# Side-chain requirements of a helical minibinder against mannose-6-phosphate isomerase

A site made largely of loops poses a mixed chemical problem. Its prolines and aliphatic side chains offer nonpolar surface, but they lie among backbone groups that lose their hydrogen bonds to water when covered. Mannose-6-phosphate isomerase from Thermoprotei presents such a site, which a 68-residue minibinder meets with two helices. All structures and effects on binding described here are computed, reflecting a prediction model's judgement of the interface rather than any measurement.

Target sequence: MKFGNYADVPPQDVSALLPGTSGVTVQWLVSKADGSDKIALRRFVVKPHGVMPYHRHKYVEAVYIIKGTLKVTINGVTKVLKAGDFFYTGPYEPHSIENPSDEESVFICAISYEDDMSLQPVNA

Starting binder: SNMTARELYEIFMRLFQHYLEVKQAYEKAMREHGDSARSRQLKIQLDDLTKQAQYYFDAYRRQRRREQ

Co-folded model of the target and the binder:
Amino acid sequence: MKFGNYADVPPQDVSALLPGTSGVTVQWLVSKADGSDKIALRRFVVKPHGVMPYHRHKYVEAVYIIKGTLKVTINGVTKVLKAGDFFYTGPYEPHSIENPSDEESVFICAISYEDDMSLQPVNA
Amino acid sequence: SNMTARELYEIFMRLFQHYLEVKQAYEKAMREHGDSARSRQLKIQLDDLTKQAQYYFDAYRRQRRREQ
Repeated sequence: MKFGNYADVPPQDVSALLPGTSGVTVQWLVSKADGSDKIALRRFVVKPHGVMPYHRHKYVEAVYIIKGTLKVTINGVTKVLKAGDFFYTGPYEPHSIENPSDEESVFICAISYEDDMSLQPVNA
Repeated sequence: SNMTARELYEIFMRLFQHYLEVKQAYEKAMREHGDSARSRQLKIQLDDLTKQAQYYFDAYRRQRRREQ
């Protein structure tokens, strides 16, 4: 059982997890450390012009955009999304995220726990 | 400089792959020995690879915009 507020969760620089990333932090709101063996819930902050390069992984992601604008590419299809929009990436679907605006963007991300949590680079 | 977007991305891809290899070695060293001379050396290497990957990915983004 866990209750909390994101403001009490130390952010982690995503560049330490995904090479080439700039201007992006993640907060792990719920994880295996809390006894959640099936899913994690994460909060991402993307500074103006921040980017997460194209990558893929076995675990799936469901994303809900809380604030701002994000340019999201999945399987070579690009959409510009805003607060209230959502997207889903299935197993090994390559994706990238960037903030094309001069304002901060925020999204919530739920992921599955899989036997392989590693990230893989993708040819552009 | 005079590199194409494709050439810059290829350098970034090699750095990404090298980062993943060193990260695997770092995690292994941390599991087996914790904070040690070996794990500290690997951490320095990861930090350097992170900086290089960021530099070349940013250069790729700038050059891609010029080529569009």

Each mutant is made from, and compared with, the best design so far, called the template. Substitutions always refer to the binder.

## M13Q

Met13, in binder helix 1, lies against target Pro121, Val122 and Asn123. With glutamine in its place, predicted binding is greatly reduced. No reliable pose emerges, plausibly because an amide is costly to bury where the thioether made nonpolar contact. The starting design remains the template.

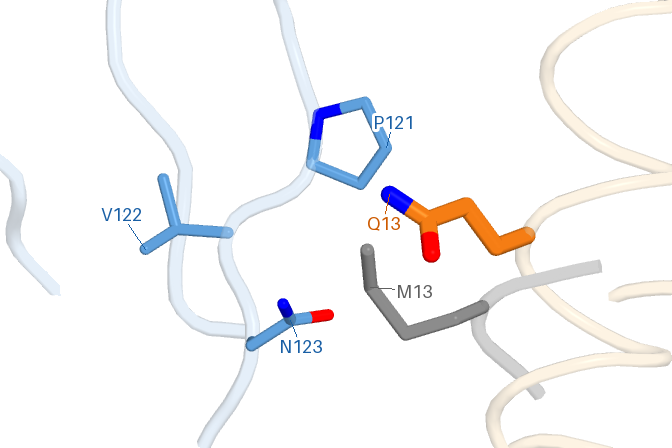
M13Q beside target Pro121, Val122 and Asn123, with the old side chain gray, the new one orange and target residues blue. Throughout, dashed lines are the polar contacts of just the one model drawn; the text follows the consensus of the predictions, so the two can differ.

## Y60I

Isoleucine replaces Tyr60 of helix 2, which only grazes target Ala124. Predicted affinity falls sharply, and the binder cannot be placed with confidence. So slight a contact does not explain the loss; the ring may instead support the binder's own fold.

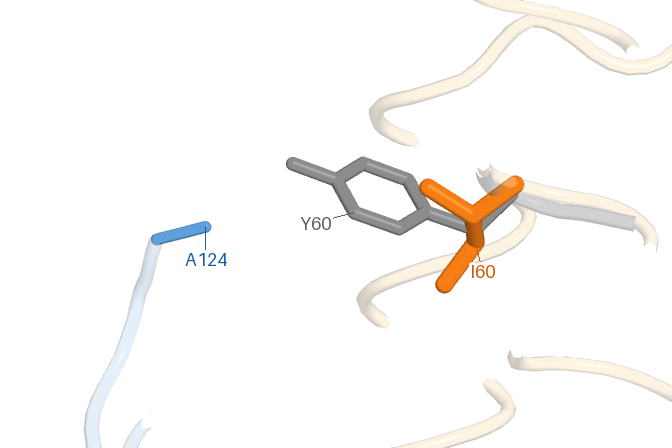
Y60I near target Ala124, overlaid on the template's pose.

## F57L

Phe57 in helix 2 covers target Gly20, Val51 and Pro53. The leucine mutant scores far below the template and has no dependable pose. Since leucine is also hydrophobic, the breadth and flatness of the ring probably matter on this patch.

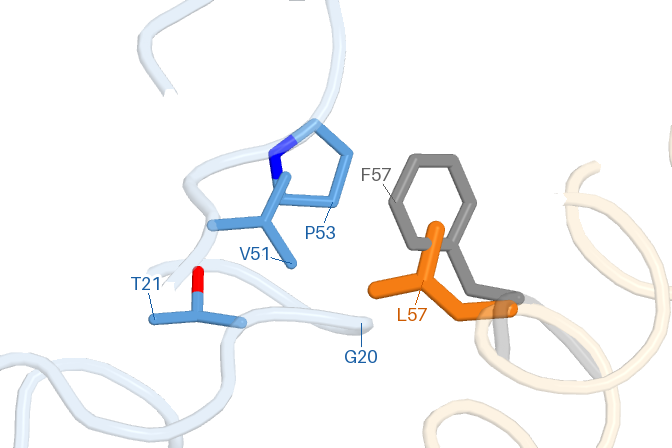
F57L on the template's pose, with target Gly20, Thr21, Val51 and Pro53.

## T50V and Q54N

In helix 2, Thr50, which touches target Ser15, becomes valine, while Gln54, against target Ser22, becomes asparagine. The result is a large predicted loss, with the binding geometry unresolved. Removing a hydroxyl or shortening an amide could each disturb this polar edge, but their effects cannot be separated.

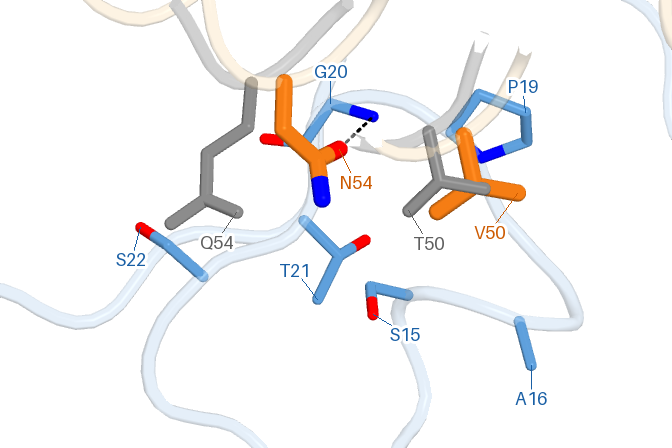
T50V and Q54N among target Ser15, Ala16 and Pro19 through Ser22.

## L20R

Leu20 of helix 1, in marginal contact with target Leu119 and Pro121, is changed to arginine. This is predicted to diminish binding severely. No convincing complex forms in the model, perhaps because a long, charged side chain is hard to accommodate beside these nonpolar residues.

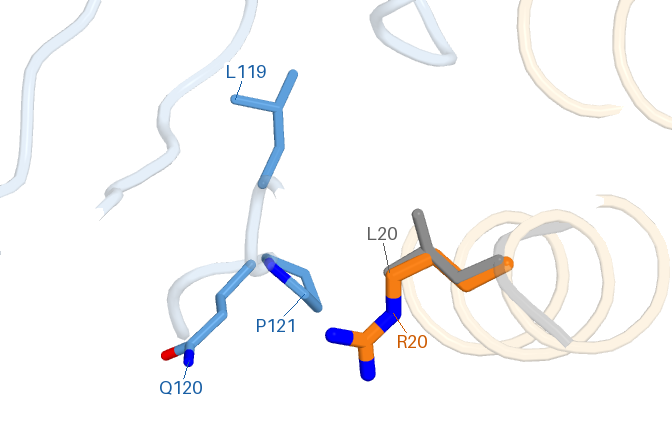
L20R superimposed on the template's pose, beside target Leu119, Gln120 and Pro121.

## Y19L

Tyr19 in helix 1 hydrogen-bonds to the backbone of target Ala16 and rests on target Pro19. Substituting leucine reduces predicted binding greatly and leaves the pose uncertain. Leucine has neither the hydroxyl nor the aromatic face, and either absence could be responsible.

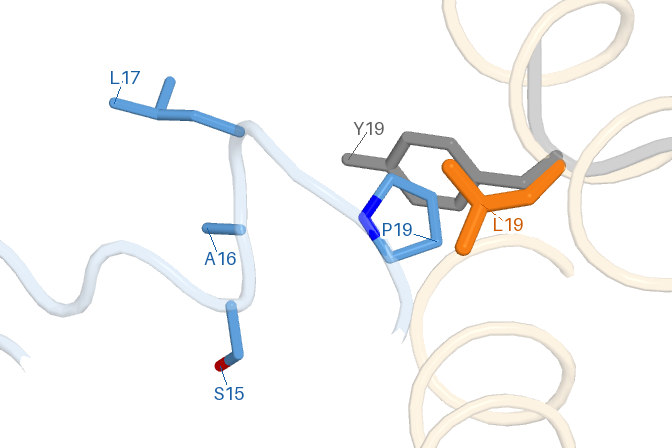
Y19L on the template's pose, with target Ser15, Ala16, Leu17 and Pro19.

## F16I and Q54E

Isoleucine replaces Phe16 of helix 1, which spans target Leu18, Pro19, Gln120 and Pro121, and glutamate replaces Gln54 beside target Ser22. Predicted affinity falls steeply. Without a trustworthy pose, the cause remains open: a smaller, branched residue may fail to bridge the two loops, or the added negative charge may be unfavorable.

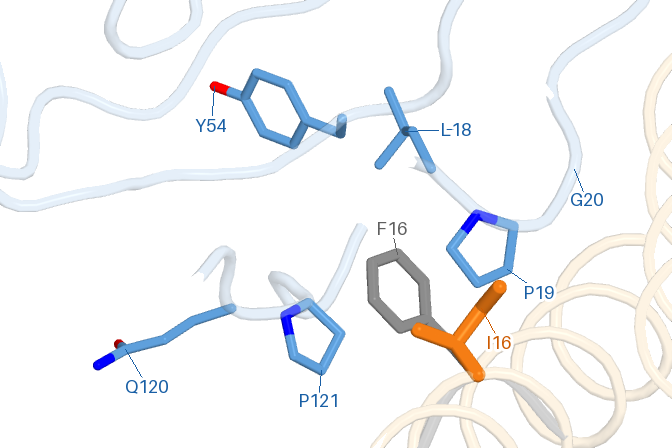
F16I overlaid on the template's pose, near target Leu18, Pro19, Gln120 and Pro121.

## Q17E and F57N

Gln17 in helix 1 brushes target Pro121 and becomes glutamate; Phe57, over target Gly20, Val51 and Pro53, becomes asparagine. The mutant scores far below the template, with no settled placement. Losing the ring could suffice, as F57L suggests, although the glutamate's contribution is unknown.

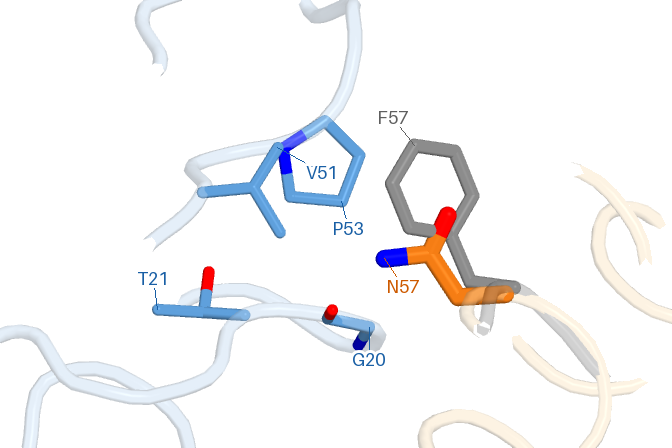
F57N on the template's pose, facing target Gly20, Thr21, Val51 and Pro53.

## F12Q

Phe12 of helix 1 sits against target Pro19, Gly20 and Pro53. Glutamine here brings a large predicted loss. The complex is no longer modelled reliably, probably because a flexible polar chain cannot replace an aromatic surface against two prolines. The template is still the starting design.

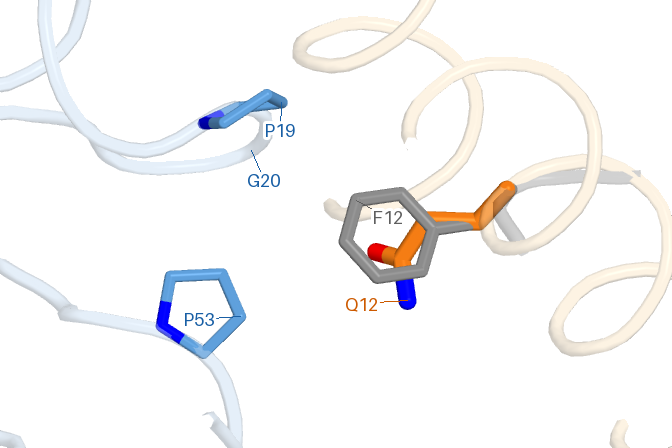
F12Q superimposed on the template's pose, with target Pro19, Gly20 and Pro53.

## Q54K

Gln54, the helix 2 neighbor of target Ser22, is changed to lysine. Predicted binding is improved. Lysine touches the same serine, so the contacts do not account for the gain, though a longer-range electrostatic effect is possible. This mutant becomes the template.

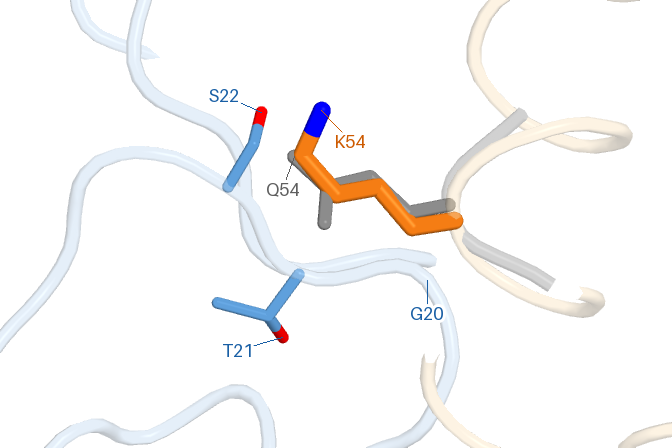
Q54K beside target Gly20, Thr21 and Ser22.

## L20S

Serine replaces Leu20, which in this template skims target Leu119, Gln120 and Pro121. Predicted affinity rises greatly. Ser20 hydrogen-bonds to the backbone of target Leu119, and binder Phe16 gains contact with that same leucine. The small side chain seems to exchange a loose contact for a definite one, perhaps letting the loop settle closer. L20S is carried forward with Q54K.

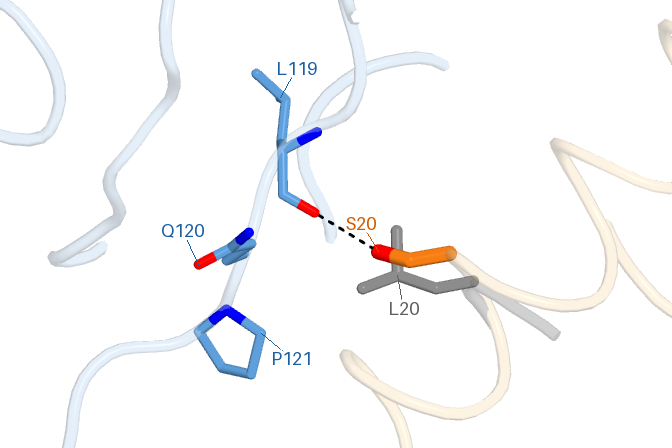
L20S beside target Leu119, Gln120 and Pro121.

## K54Q

Lys54, now only lightly touching target Gly20, Thr21 and Ser22, reverts to glutamine. The mutant scores below the template, even though Gln54 lies against target Gly20 and hydrogen-bonds to the backbone there and at Thr21. The contacts again fail to explain the ranking; exposed hydrogen bonds may gain little over those made with water. Lysine is retained.

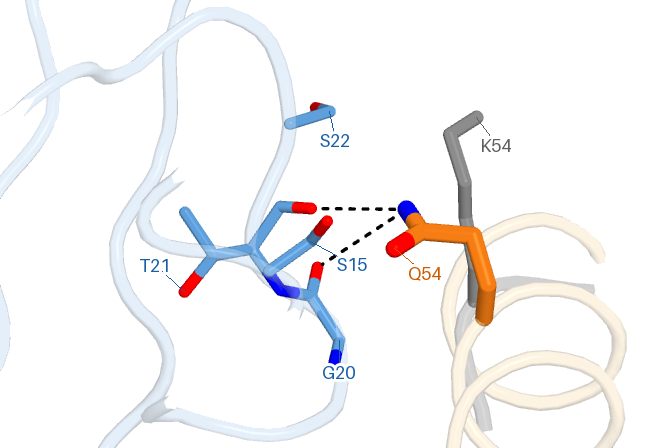
K54Q with target Ser15, Gly20, Thr21 and Ser22.

## M13L and K54Q

Met13, against target Pro121, Val122 and Asn123, becomes leucine, while Lys54, at the fringe of target Gly20 through Ser22, becomes glutamine. Predicted binding is reduced. Leu13 no longer reaches target Val122, binder Tyr9 loses its contact with target Asn123, and Gln54 bonds to the backbone of target Thr21. Because K54Q alone gives a comparable loss, the leucine need not be responsible.

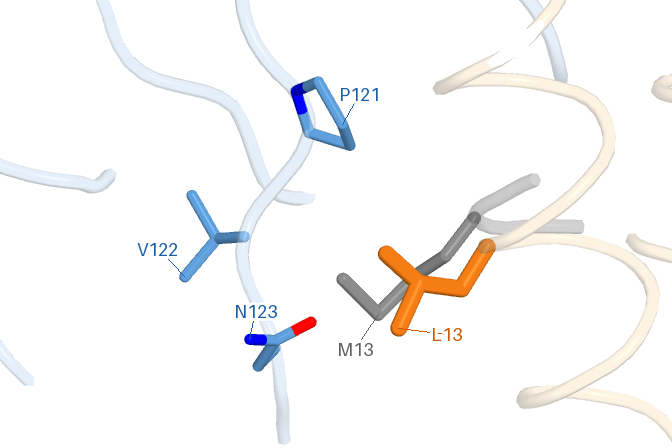
M13L against target Pro121, Val122 and Asn123.

## Y9M

Tyr9 in helix 1 hydrogen-bonds to the backbone of target Val122 and leans on target Asn123 and Ala124. Methionine is predicted to diminish binding greatly, and yields no credible pose. With neither ring nor hydroxyl, it probably cannot hold this end of the target chain.

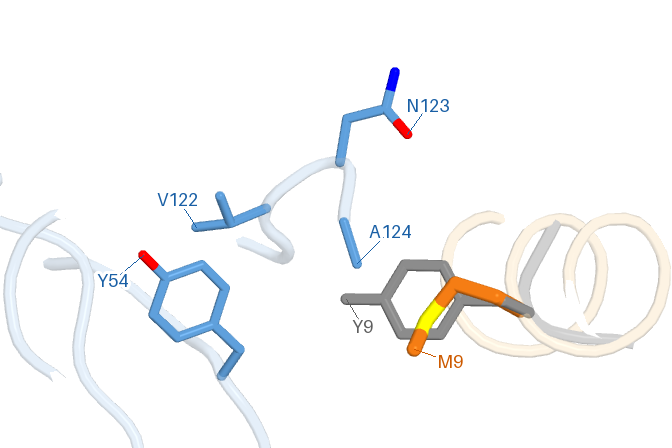
Y9M on the template's pose, near target Tyr54, Val122, Asn123 and Ala124.

## Y9W and R61A

Tryptophan replaces Tyr9 along target Val122 through Ala124, and alanine replaces Arg61 of helix 2, which contacts target Val51 and forms a salt bridge with target Glu98. A large predicted loss follows, and the binder's position is uncertain. Alanine cannot form the ion pair, and the indole may not reproduce tyrosine's hydrogen bond, but neither effect is isolated.

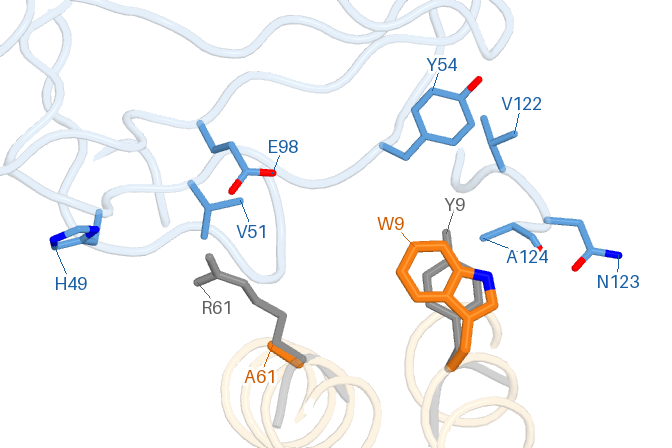
Y9W and R61A overlaid on the template's pose, with target Val51, Glu98 and Val122 through Asn123 and Ala124.

## M13L

Leucine now replaces Met13, beside target Pro121, Val122 and Asn123, as the sole substitution. Predicted binding is essentially unchanged. Leu13 keeps contact with target Pro121 and Asn123, while binder Arg61 gains a hydrogen bond to the backbone of target His49. Set against M13Q, this suggests that nonpolar character matters more here than exact shape. The template keeps methionine.

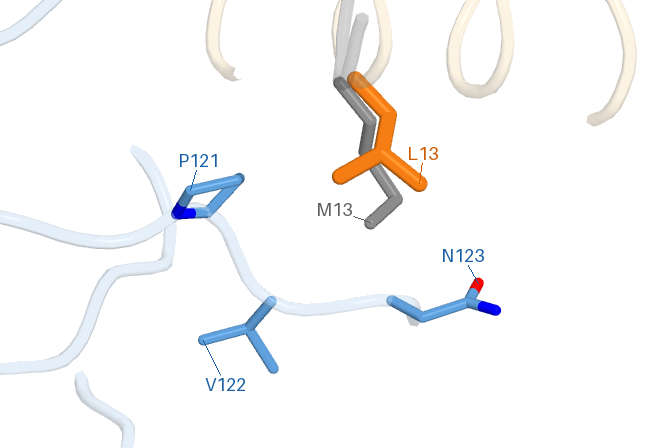
M13L beside target Pro121, Val122 and Asn123.

## Y19W and S20M

Tyr19, resting on target Pro19 and bonded to the backbone of target Ala16, becomes tryptophan; Ser20, bonded to the backbone of target Leu119, becomes methionine. Together they are predicted to boost binding. Trp19 lies against target Leu17 and Pro19, and Met20 against target Ser118 and Leu119. Broader packing apparently outweighs the lost hydrogen bonds, although neither substitution can be credited alone. Both enter the template.

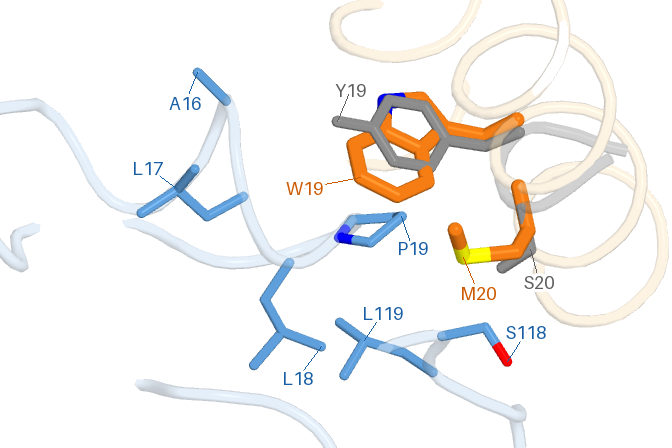
Y19W and S20M with target Ala16 through Pro19, Ser118 and Leu119.

## Y9H

Histidine replaces Tyr9, which still bonds to the backbone of target Val122 and touches target Asn123 and Ala124. Predicted affinity falls sharply. His9 contacts and hydrogen-bonds to target Asn123, and binder Arg61 bonds to the backbone of target His49, but position 9 no longer engages target Val122 or Ala124. The smaller ring probably lacks tyrosine's reach, and the template stands.

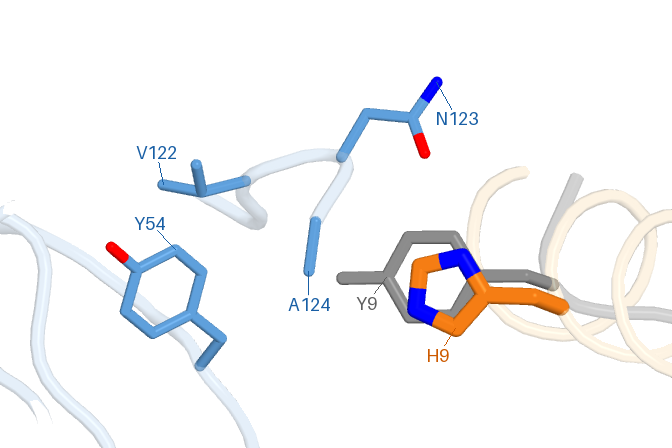
Y9H near target Tyr54, Val122, Asn123 and Ala124.

## The design carrying Y19W, L20M and Q54K

The best design of the series differs from the start by Y19W, L20M and Q54K. It scores far above the starting binder, and its interface is predicted with confidence.

Final binder: SNMTARELYEIFMRLFQHWMEVKQAYEKAMREHGDSARSRQLKIQLDDLTKQAKYYFDAYRRQRRREQ

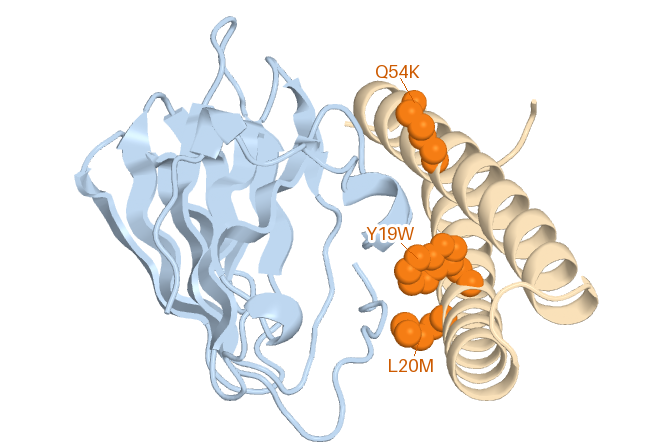
The final complex, with the target pale blue, the binder pale orange and the side chains that differ from the start as orange spheres.

The predictions favor a binder that lays aromatic rings over the target's proline-bearing loops. Binder Phe12 and Phe57 share the surface around target Gly20 and Pro53, while Phe16 bridges target Pro19 and Pro121, although it is replaced only in a double mutant. Tyr9 is preferred over methionine or histidine, probably because it combines packing with a hydrogen bond to the backbone of target Val122.

Binder position 13 favors a nonpolar chain, either methionine or leucine. Position 19 favors an aromatic ring, and position 20 an uncharged residue that engages target Leu119: serine alongside Tyr19 or, better, methionine alongside Trp19. On helix 2, lysine is preferred to glutamine at position 54. Keeping Thr50 and the Arg61 salt bridge to target Glu98 is prudent, though the evidence for each comes from paired substitutions.

The predictions disfavor shrinking the aromatic residues, placing polar amides in the nonpolar center, and introducing arginine at position 20. They also caution against judging by contacts alone: Tyr60 matters despite scarcely meeting the target, and added hydrogen bonds at position 54 accompany weaker predicted binding.